# Reshaping a minibinder against an archaeal HIT domain protein

The target, an archaeal HIT domain-containing protein: MTECTFCELIKRKANVLFENEKISLMLSPEPATPGHLIILPKKHATILEQVPDYTVKEMFIHANKASTALFETLGAQGTNILIQNGEPSGQRHNHVMLHIIPRFENDKLNLGWQPKKISEDEMSTVELKIKQETGAVGSFEKEKEKPIEITKPKEITKEDYRVKHLKRIP

The starting binder, 77 residues long: QHYDSLEELLEKYLEDENYEMAAALLFIAAFLAADDGDSSFDIKALKKLKKKADKKGDGDVKKRFDKAFKLIEKINQ

Predicted complex (target, then binder):
């Protein structure tokens, strides 16, 4: 049985600021910026897919609250809330964690990426491959779980209601 | 670089004279607990730490500690 460092930290309540039956929220022992918080499921899981939905919900609800507190008390000018699943994404530990990283002007942390331009030809090739895969098999009965015409449930076409909360509540 | 209780963590930052971080961590803990978490805080230990912060911290730090304590008192009712 391989010991997980973060399971041990959870058991010891190391750096813990908040916990309940399902999750632990702690000050990161490896911070990207001052105030970097992490939320972990108490039951060991390597990636988010392995975490029960109700625990994922708890993690994100508390991440949002923690982000609010970081703005309130540390004067964070932004926050990154992210999960890394798998080594190519930057995951460094075999216990999944939700990072809440406060951001400050000139904090030297670079989490951006250079957008790639993909030619129309490349996009068309991908689209054709997808259509070929879905041709006869998936189109006859499964139906359309979908869909949804989210296009205009209301007549206000200028403002997409998915971008709701125009009046923000801090 | 980890501490086995909130009080140890706060004491470390107070000893390093990082009063802003100490106040922030306490507020974060209180804020999350007030909303739907565990309400068990060692009030006696925390008051002792607050006295240290009040002697050395500025008024803004003191206000943040006061705010956190109001949340904690509300939880313990």
């Amino acid at each position: 049985m391989t010991e997980c460092t973060f399971c041990e930290l959870i058991k010891r309540k190391a750096n813990v600021l908040f916990e309940n039956e399902k999750i632990s929220l702690m000050l990161s022992p490896e911070p990207a910026t001052p105030g970097h918080l992490i939320i972990l499921p108490k039951k060991h899981a390597t990636i988010l897919e392995q975490v029960p939905d109700y625990t994922v919900k708890e993690m994100f609800i508390h991440a949002n609250k923690a982000s609010t507190a970081l703005f309130e008390t540390l004067g964070a000018q932004g926050t990154n809330i992210l999960i890394q699943n798998g080594e190519p994404s930057g995951q460094r530990h075999n216990h999944v964690m939700l990072h809440i990283i406060p951001r400050f002007e000139n904090d030297k942390l670079n989490l951006g990426w250079q957008p790639k331009k993909i030619s129309e030809d490349e996009m068309s090739t991908v689209e054709l491959k997808i259509k070929q895969e879905t041709g006869a098999v998936g189109s006859f009965e499964k139906e359309k779980e979908k869909p949804i015409e989210i296009t205009k449930p209301k007549e206000i076409t200028k403002e997409d209601y998915r971008v709701k909360h125009l009046k923000r509540i801090p | 670089q980890h501490y086995d209780s909130l009080e140890e963590l706060l004491e470390k930052y107070l000893e390093d004279e990082n009063y802003e971080m100490a106040a922030a961590l306490l507020f974060i803990a209180a804020f999350l607990a007030a909303d739907d978490g565990d309400s068990s805080f060692d009030i006696k230990a925390l008051k002792k730490l607050k006295k240290k912060a009040d002697k050395k911290g500025d008024g803004d730090v003191k206000k943040r500690f006061d705010k956190a304590f109001k949340l904690i008192e509300k939880i313990n009712q």

The site spanned the target's strands (Leu17, Phe18, Leu25, Leu27), nearby loops and a helix running through His62 to Leu74. Each round swapped residues in the parent, the best design so far. All structures and outcomes here are model predictions, not experimental results.

## Round 1

His2 to Tyr came with Phe27 to Tyr. His2 had touched target Leu9, Ala14 and Arg12, and Phe27 target Ala69, Glu72 and Thr73. This binder was predicted to outperform the parent, and replaced it. Tyr2 reached target Pro29, while Tyr27's hydroxyl allowed a hydrogen bond to target Glu72. Either may have helped.

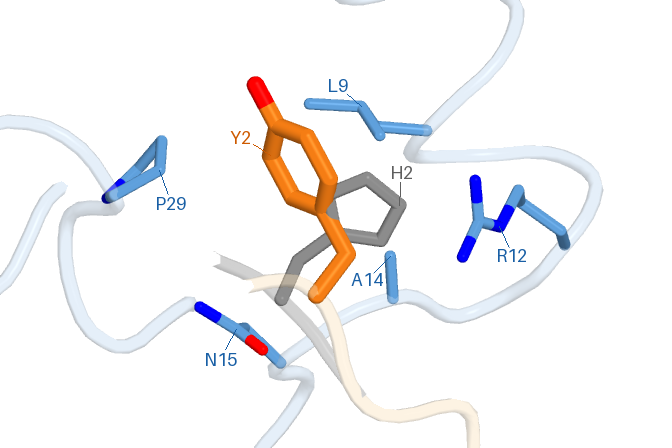
His2 to Tyr (old side chain gray, new orange), with target Leu9, Arg12, Ala14 and Pro29 in blue. Each close-up shows one of several predicted models, with close polar atoms joined by dashes; the text goes by what most predictions agree on, which may be fewer bonds.

## Round 2

The swaps were Tyr3 to His, Glu20 to Gln, Ala45 to Arg and Arg64 to Ile. Tyr3 had hydrogen-bonded to target Asn15, and Arg64 to target Thr73's backbone; Glu20 grazed target Leu74. The predicted effect on binding was stabilizing, making this the new parent.

Gln20 now hydrogen-bonded to Thr73's backbone and Ile64 rested against that residue, while His3 and Arg45 made no steady contact. Tyr2 shifted onto target Val16 through Glu19. No single swap could claim the gain.

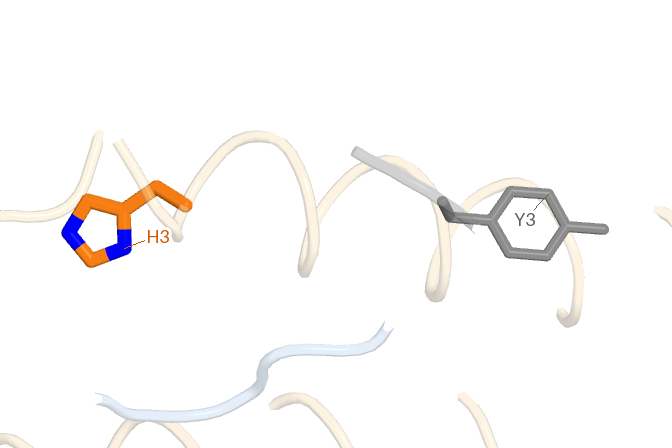
Tyr3 to His, with the old binder overlaid on the new pose.

## Round 3

Tyr2 to Ser, Gln20 to Val, Met21 to Gln and Ile64 to Gln altered contacts with the target's Val16 to Glu19 stretch, Pro34, Thr73 and Leu74. Predicted binding fell far below the parent's. Those contacts largely vanished, as did binder Ser5's hydrogen bonds to the backbone of target Asn15 and Val16. Lost nonpolar surface probably contributed.

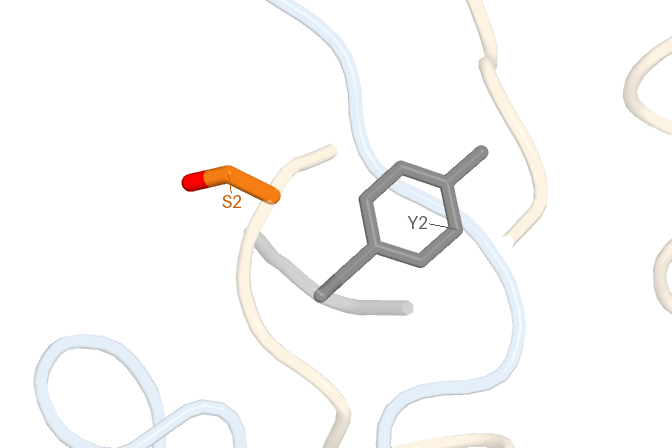
Tyr2 to Ser, with the old binder overlaid on the new pose.

## Round 4

This round combined Tyr2 to Gln, Met21 to Tyr, Phe31 to Asp and Ala33 to Val. Phe31 had lain against target Lys65, and Ala33 brushed target Phe18. The computed verdict was strongly detrimental. Tyr21 hydrogen-bonded to target Gly35's backbone, but Gln2 disengaged and Asp31 hardly reached Lys65 despite their opposite charges. Losing both rings may have outweighed the new bond.

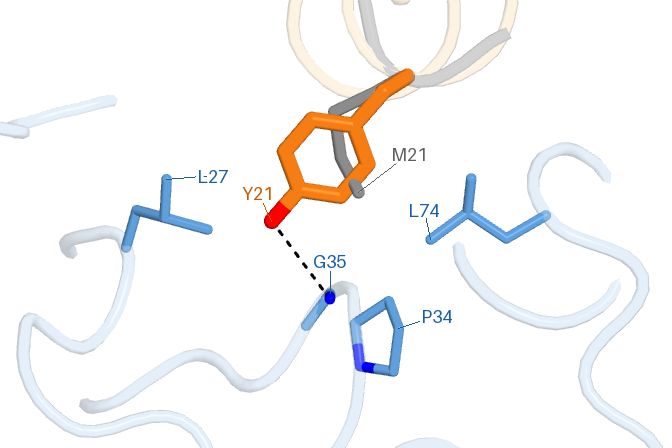
Met21 to Tyr, with target Leu27, Pro34, Gly35 and Leu74.

## Round 5

Leu25 to Phe joined Ala29 to Trp. Leu25 had touched target Leu17 and Leu27; Ala29 just reached Leu17. The resulting binder was expected to grip less firmly than the parent. Trp29 met target Phe18, but binder Met21, Ile28 and Leu32 lost contacts, suggesting that the bulk displaced their helix.

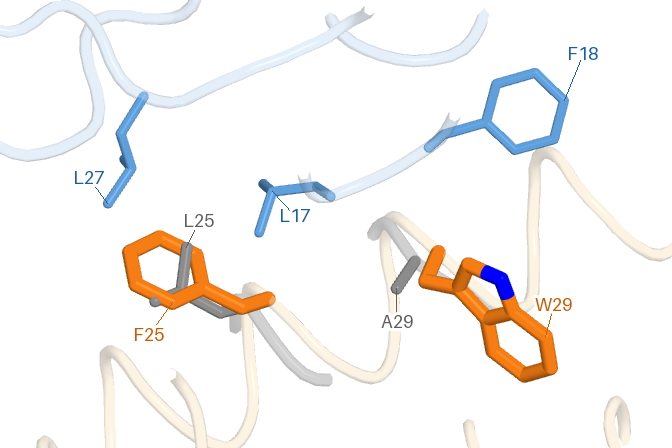
Leu25 to Phe and Ala29 to Trp, with target Leu17, Phe18 and Leu27.

## Round 6

Next came Gln1 to Lys, Tyr27 to Phe, Ala29 to Lys and Asp36 to Leu. Tyr27 had bonded to target Glu72, and Asp36 touched target Phe18. The modelled interface was much less stable. The Glu72 bond disappeared, and Lys29 put a charge near the target's greasy Leu17, both plausible costs.

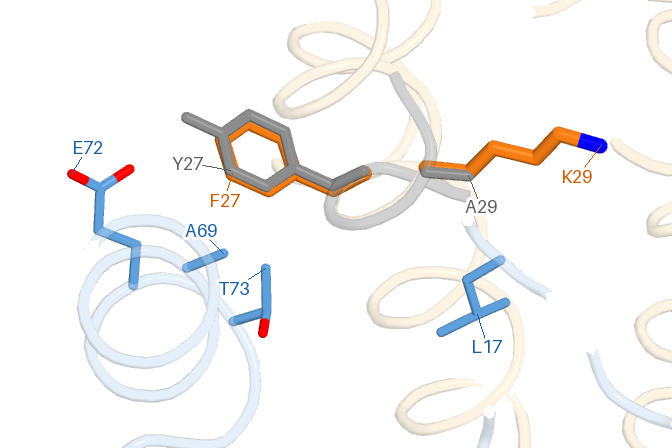
Tyr27 to Phe and Ala29 to Lys, with target Leu17, Ala69, Glu72 and Thr73.

## Round 7

Tyr13 to Trp and Ala29 to Tyr enlarged residues facing target Leu27 and Leu17, respectively. This binder was predicted to underperform the parent. Trp13 kept its partner and Tyr29 engaged Leu17 more fully, so the contacts left the decline unexplained.

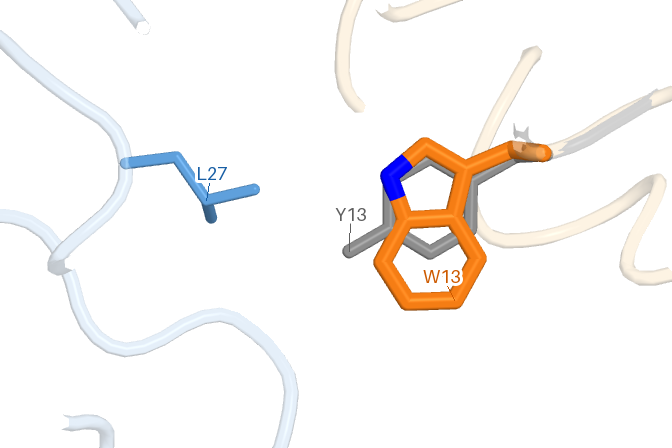
Tyr13 to Trp, beside target Leu27.

## Round 8

The swaps were Tyr13 to Phe, Gln20 to Glu, Phe31 to Leu and Ser40 to Asn. The first three had contacted target Leu27, Thr73 and Lys65, respectively. The predicted effect was neutral, and the parent stayed. Phe13 still met Leu27, Glu20 lost the hydrogen bond and Leu31 only skimmed Lys65, suggesting some latitude at these positions.

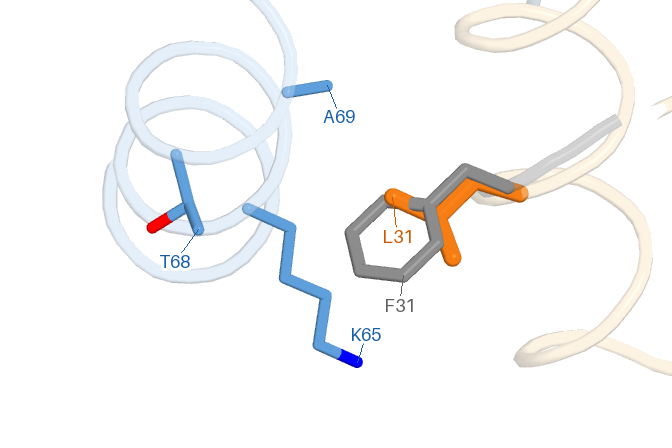
Phe31 to Leu, with target Lys65, Thr68 and Ala69.

## Round 9

Asp66 to Arg and Lys74 to Glu reversed charges on binder residues with no steady target contact. Predicted binding paralleled the parent's. The replacements also stayed clear of the target, which likely explains why.

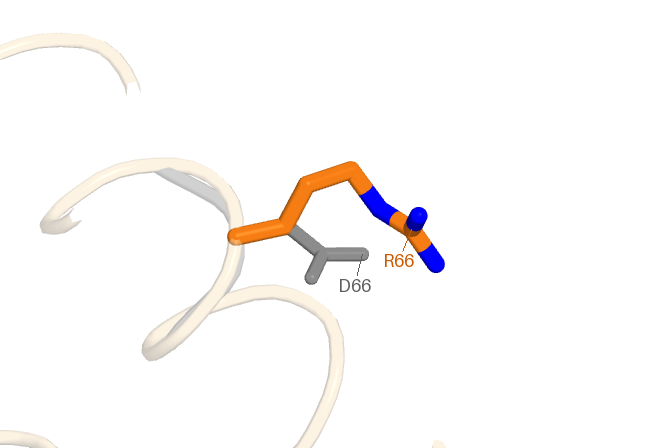
Asp66 to Arg, with no target residue nearby.

## Round 10

Phe31 to Trp and Ile64 to Arg replaced residues lying against target Lys65 and Thr73. The computed verdict was heavily detrimental. Trp31 moved to target Ala69, Arg64 scarcely reached Thr73, and binder Asp36 came near target Glu58. Poorer fit and repulsion between those acids may both have mattered.

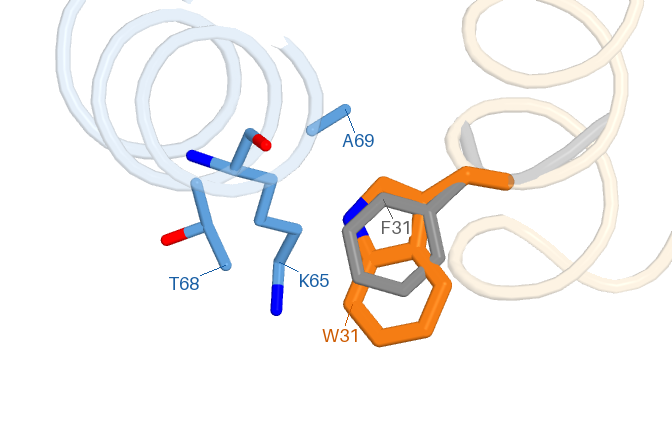
Phe31 to Trp, with target Lys65, Thr68 and Ala69.

## Round 11

Gln20 to Thr and Phe31 to Leu revisited the contacts with target Thr73 and Lys65. The modelled grip was about as firm as the parent's, so neither swap was kept. Both replacements made only glancing contact, again suggesting that Gln20's bond and Phe31's ring were dispensable.

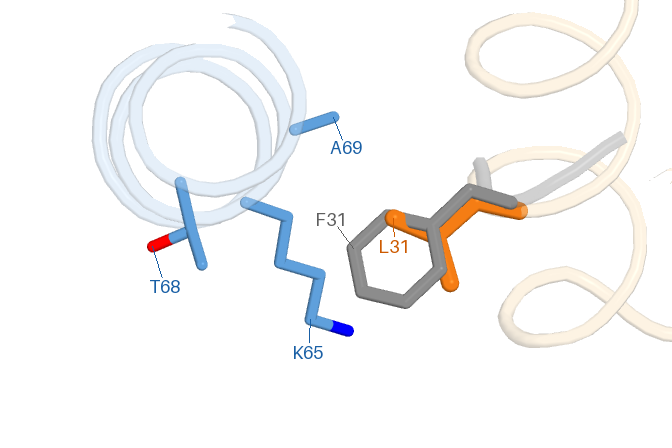
Phe31 to Leu, beside target Lys65, Thr68 and Ala69.

## Round 12

Ser5 to Asp accompanied Leu32 to Tyr. Ser5 had hydrogen-bonded to the backbone of target Lys13, Asn15 and Val16; Leu32 sat among target Phe18, Leu25 and Lys65. The predicted interface was far less stable. Tyr32 added backbone bonds to target His62 and Ala66, but Asp5 lost its hold. Unlike serine, aspartate cannot normally donate a side-chain hydrogen bond, a possible cause.

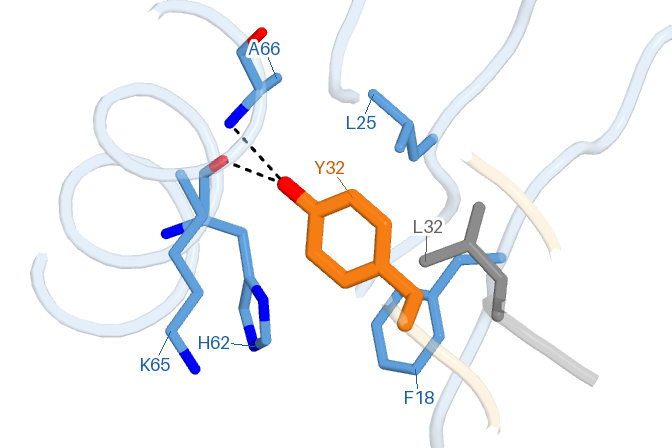
Leu32 to Tyr, with target Phe18, Leu25, His62, Lys65 and Ala66.

## Round 13

Leu25 to Ile came with Leu71 to Ile. Only Leu25 had met the target, at Leu17 and Leu27. This binder was predicted to match the parent, which stayed. Ile25 kept Leu17, and binder Leu9 picked up Leu27, perhaps compensating.

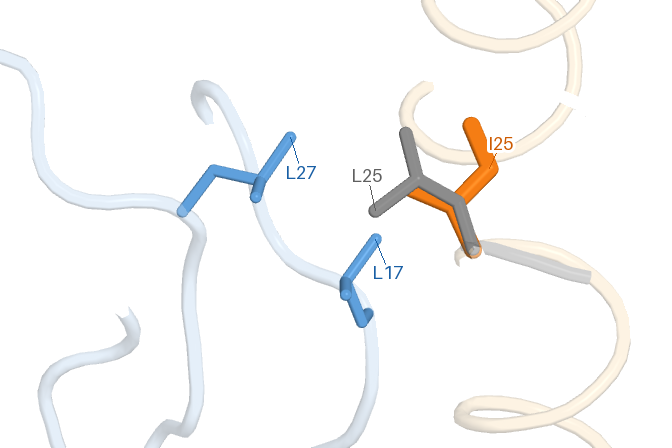
Leu25 to Ile, with target Leu17 and Leu27.

## Round 14

Tyr2 to Trp and Phe31 to Tyr exchanged the rings facing target Val16 through Glu19 and Lys65. The computed effect was neutral, leaving the parent in place. Trp2 covered the same stretch, and Tyr31 kept Lys65 while adding target Thr68. Similar flat surfaces apparently served equally well.

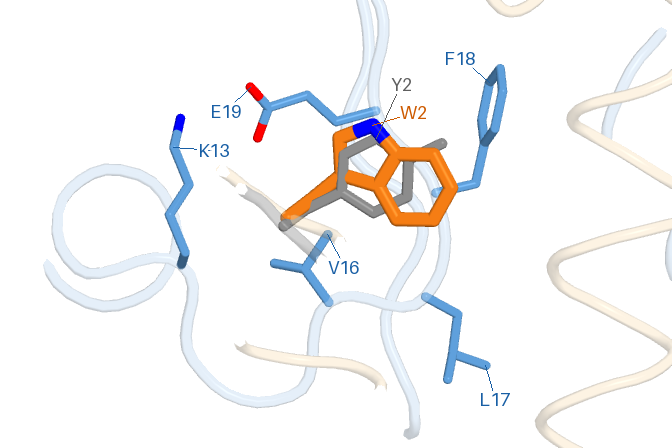
Tyr2 to Trp, with target Lys13 and Val16 through Glu19.

## Round 15

Tyr2 to Ile, Ser5 to Trp, Ala29 to Ile and Ala33 to Val changed residues along the target's Lys13 to Glu19 segment. Predicted binding trailed the parent's badly. Ile29 and Val33 gained contact with target Leu17 and Phe18, but Ile2 disengaged and Trp5 lacked serine's hydrogen bonds. The added bulk apparently could not replace those anchors.

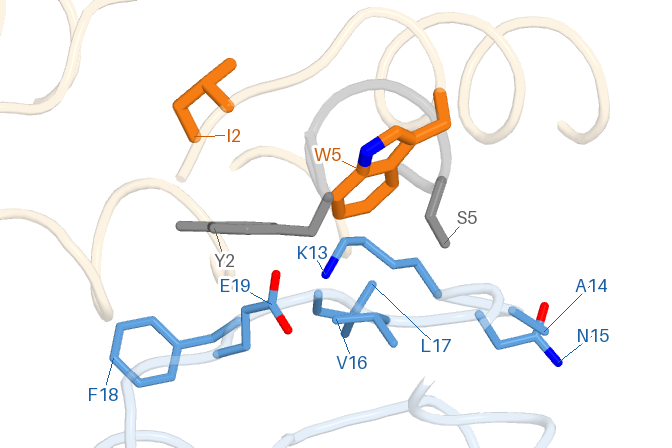
Ser5 to Trp and Tyr2 to Ile, with target Lys13 through Glu19.

## Round 16

Ser5 to Trp and Gln20 to Trp replaced residues bonded to the target's backbone around Asn15 and at Thr73. The predicted verdict was detrimental. Trp5 kept a bond only to target Val16, and Trp20 reached target Leu74, His165 and Leu166. Binder Tyr2 lost Val16 through Phe18, perhaps crowded out by Trp5.

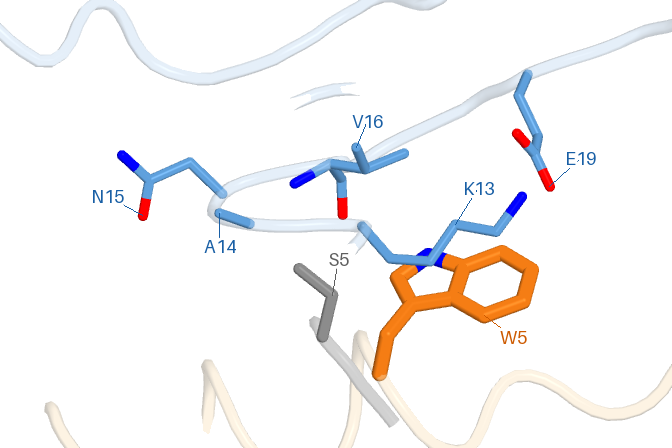
Ser5 to Trp, with target Lys13 through Val16 and Glu19.

## Round 17

This round combined Tyr13 to Arg, Ala29 to Leu, Leu32 to Phe and Ala33 to Val, at positions facing target Leu27, Leu17 and Phe18. The expected grip was far weaker than the parent's. Arg13 all but left Leu27. Phe32 reached target His62 and Ala66 while binder Ile28 lost target Leu37, as in round 12, hinting that a ring here wedged the helix away.

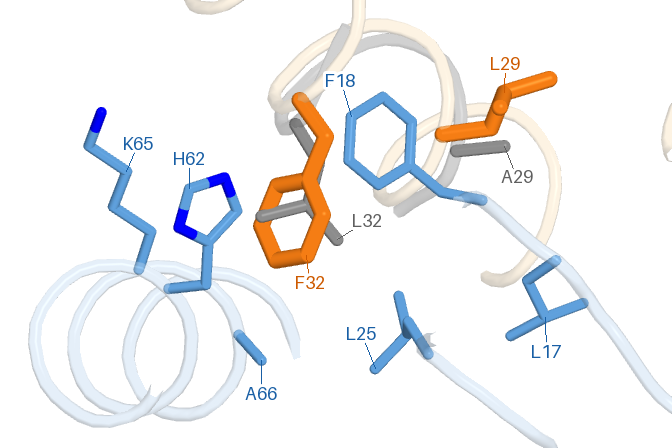
Leu32 to Phe and Ala29 to Leu, with target Leu17, Phe18, Leu25, His62, Lys65 and Ala66.

## Round 18

Gln20 to Lys joined Lys67 to Pro. Gln20 had bonded to target Thr73, and Lys67 grazed target Glu72. The modelled interface was less stable. Lys20 settled against target Leu74, and binder Ile64 lost Thr73, possibly because proline distorted the helix carrying both Ile64 and Pro67.

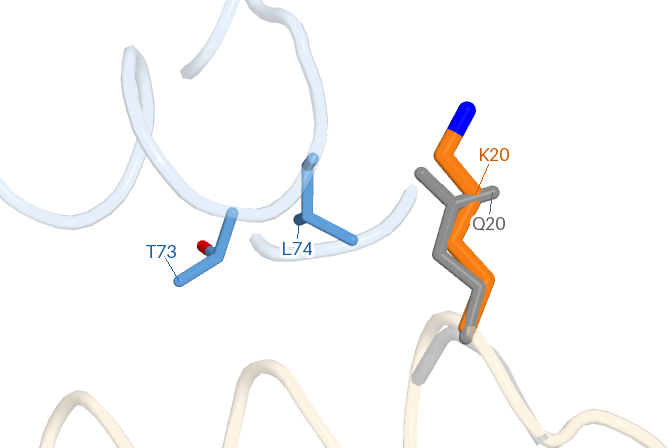
Gln20 to Lys, with target Thr73 and Leu74.

## What the target wants

The best design came from round 2, carrying Tyr2, His3, Gln20, Tyr27, Arg45 and Ile64, and was predicted to bind better than the start: QYHDSLEELLEKYLEDENYQMAAALLYIAAFLAADDGDSSFDIKRLKKLKKKADKKGDGDVKKIFDKAFKLIEKINQ

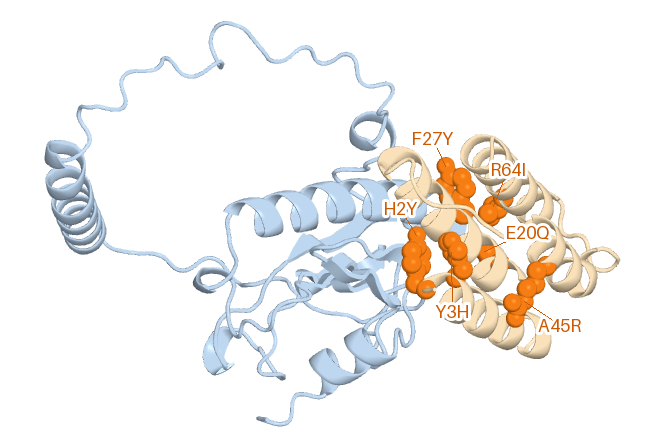
The final complex, target pale blue and binder pale orange, with changed side chains as orange spheres.

The predictions favor an aromatic ring at binder position 2 and a small hydrogen-bonding serine at 5, beside the target's Lys13 to Glu19 segment. They favor a ring at 13 and moderately sized nonpolar residues at 21, 25, 28 and 32, covering the target's hydrophobic patch. Along the target's helix, they favor Tyr27 bonding to Glu72, Ile64 against Thr73, and Phe, Tyr or Leu at 31. Binder Asp35, never swapped, formed a salt bridge with target Lys65. Position 20 tolerated Gln, Glu or Thr.

Most swaps came in groups, so individual blame is uncertain. Still, the predictions argue against enlarging binder Ala29 or Ala33, rings at 32, Asp or Trp at 5 or 31, and proline at 67, even when a swap adds contacts.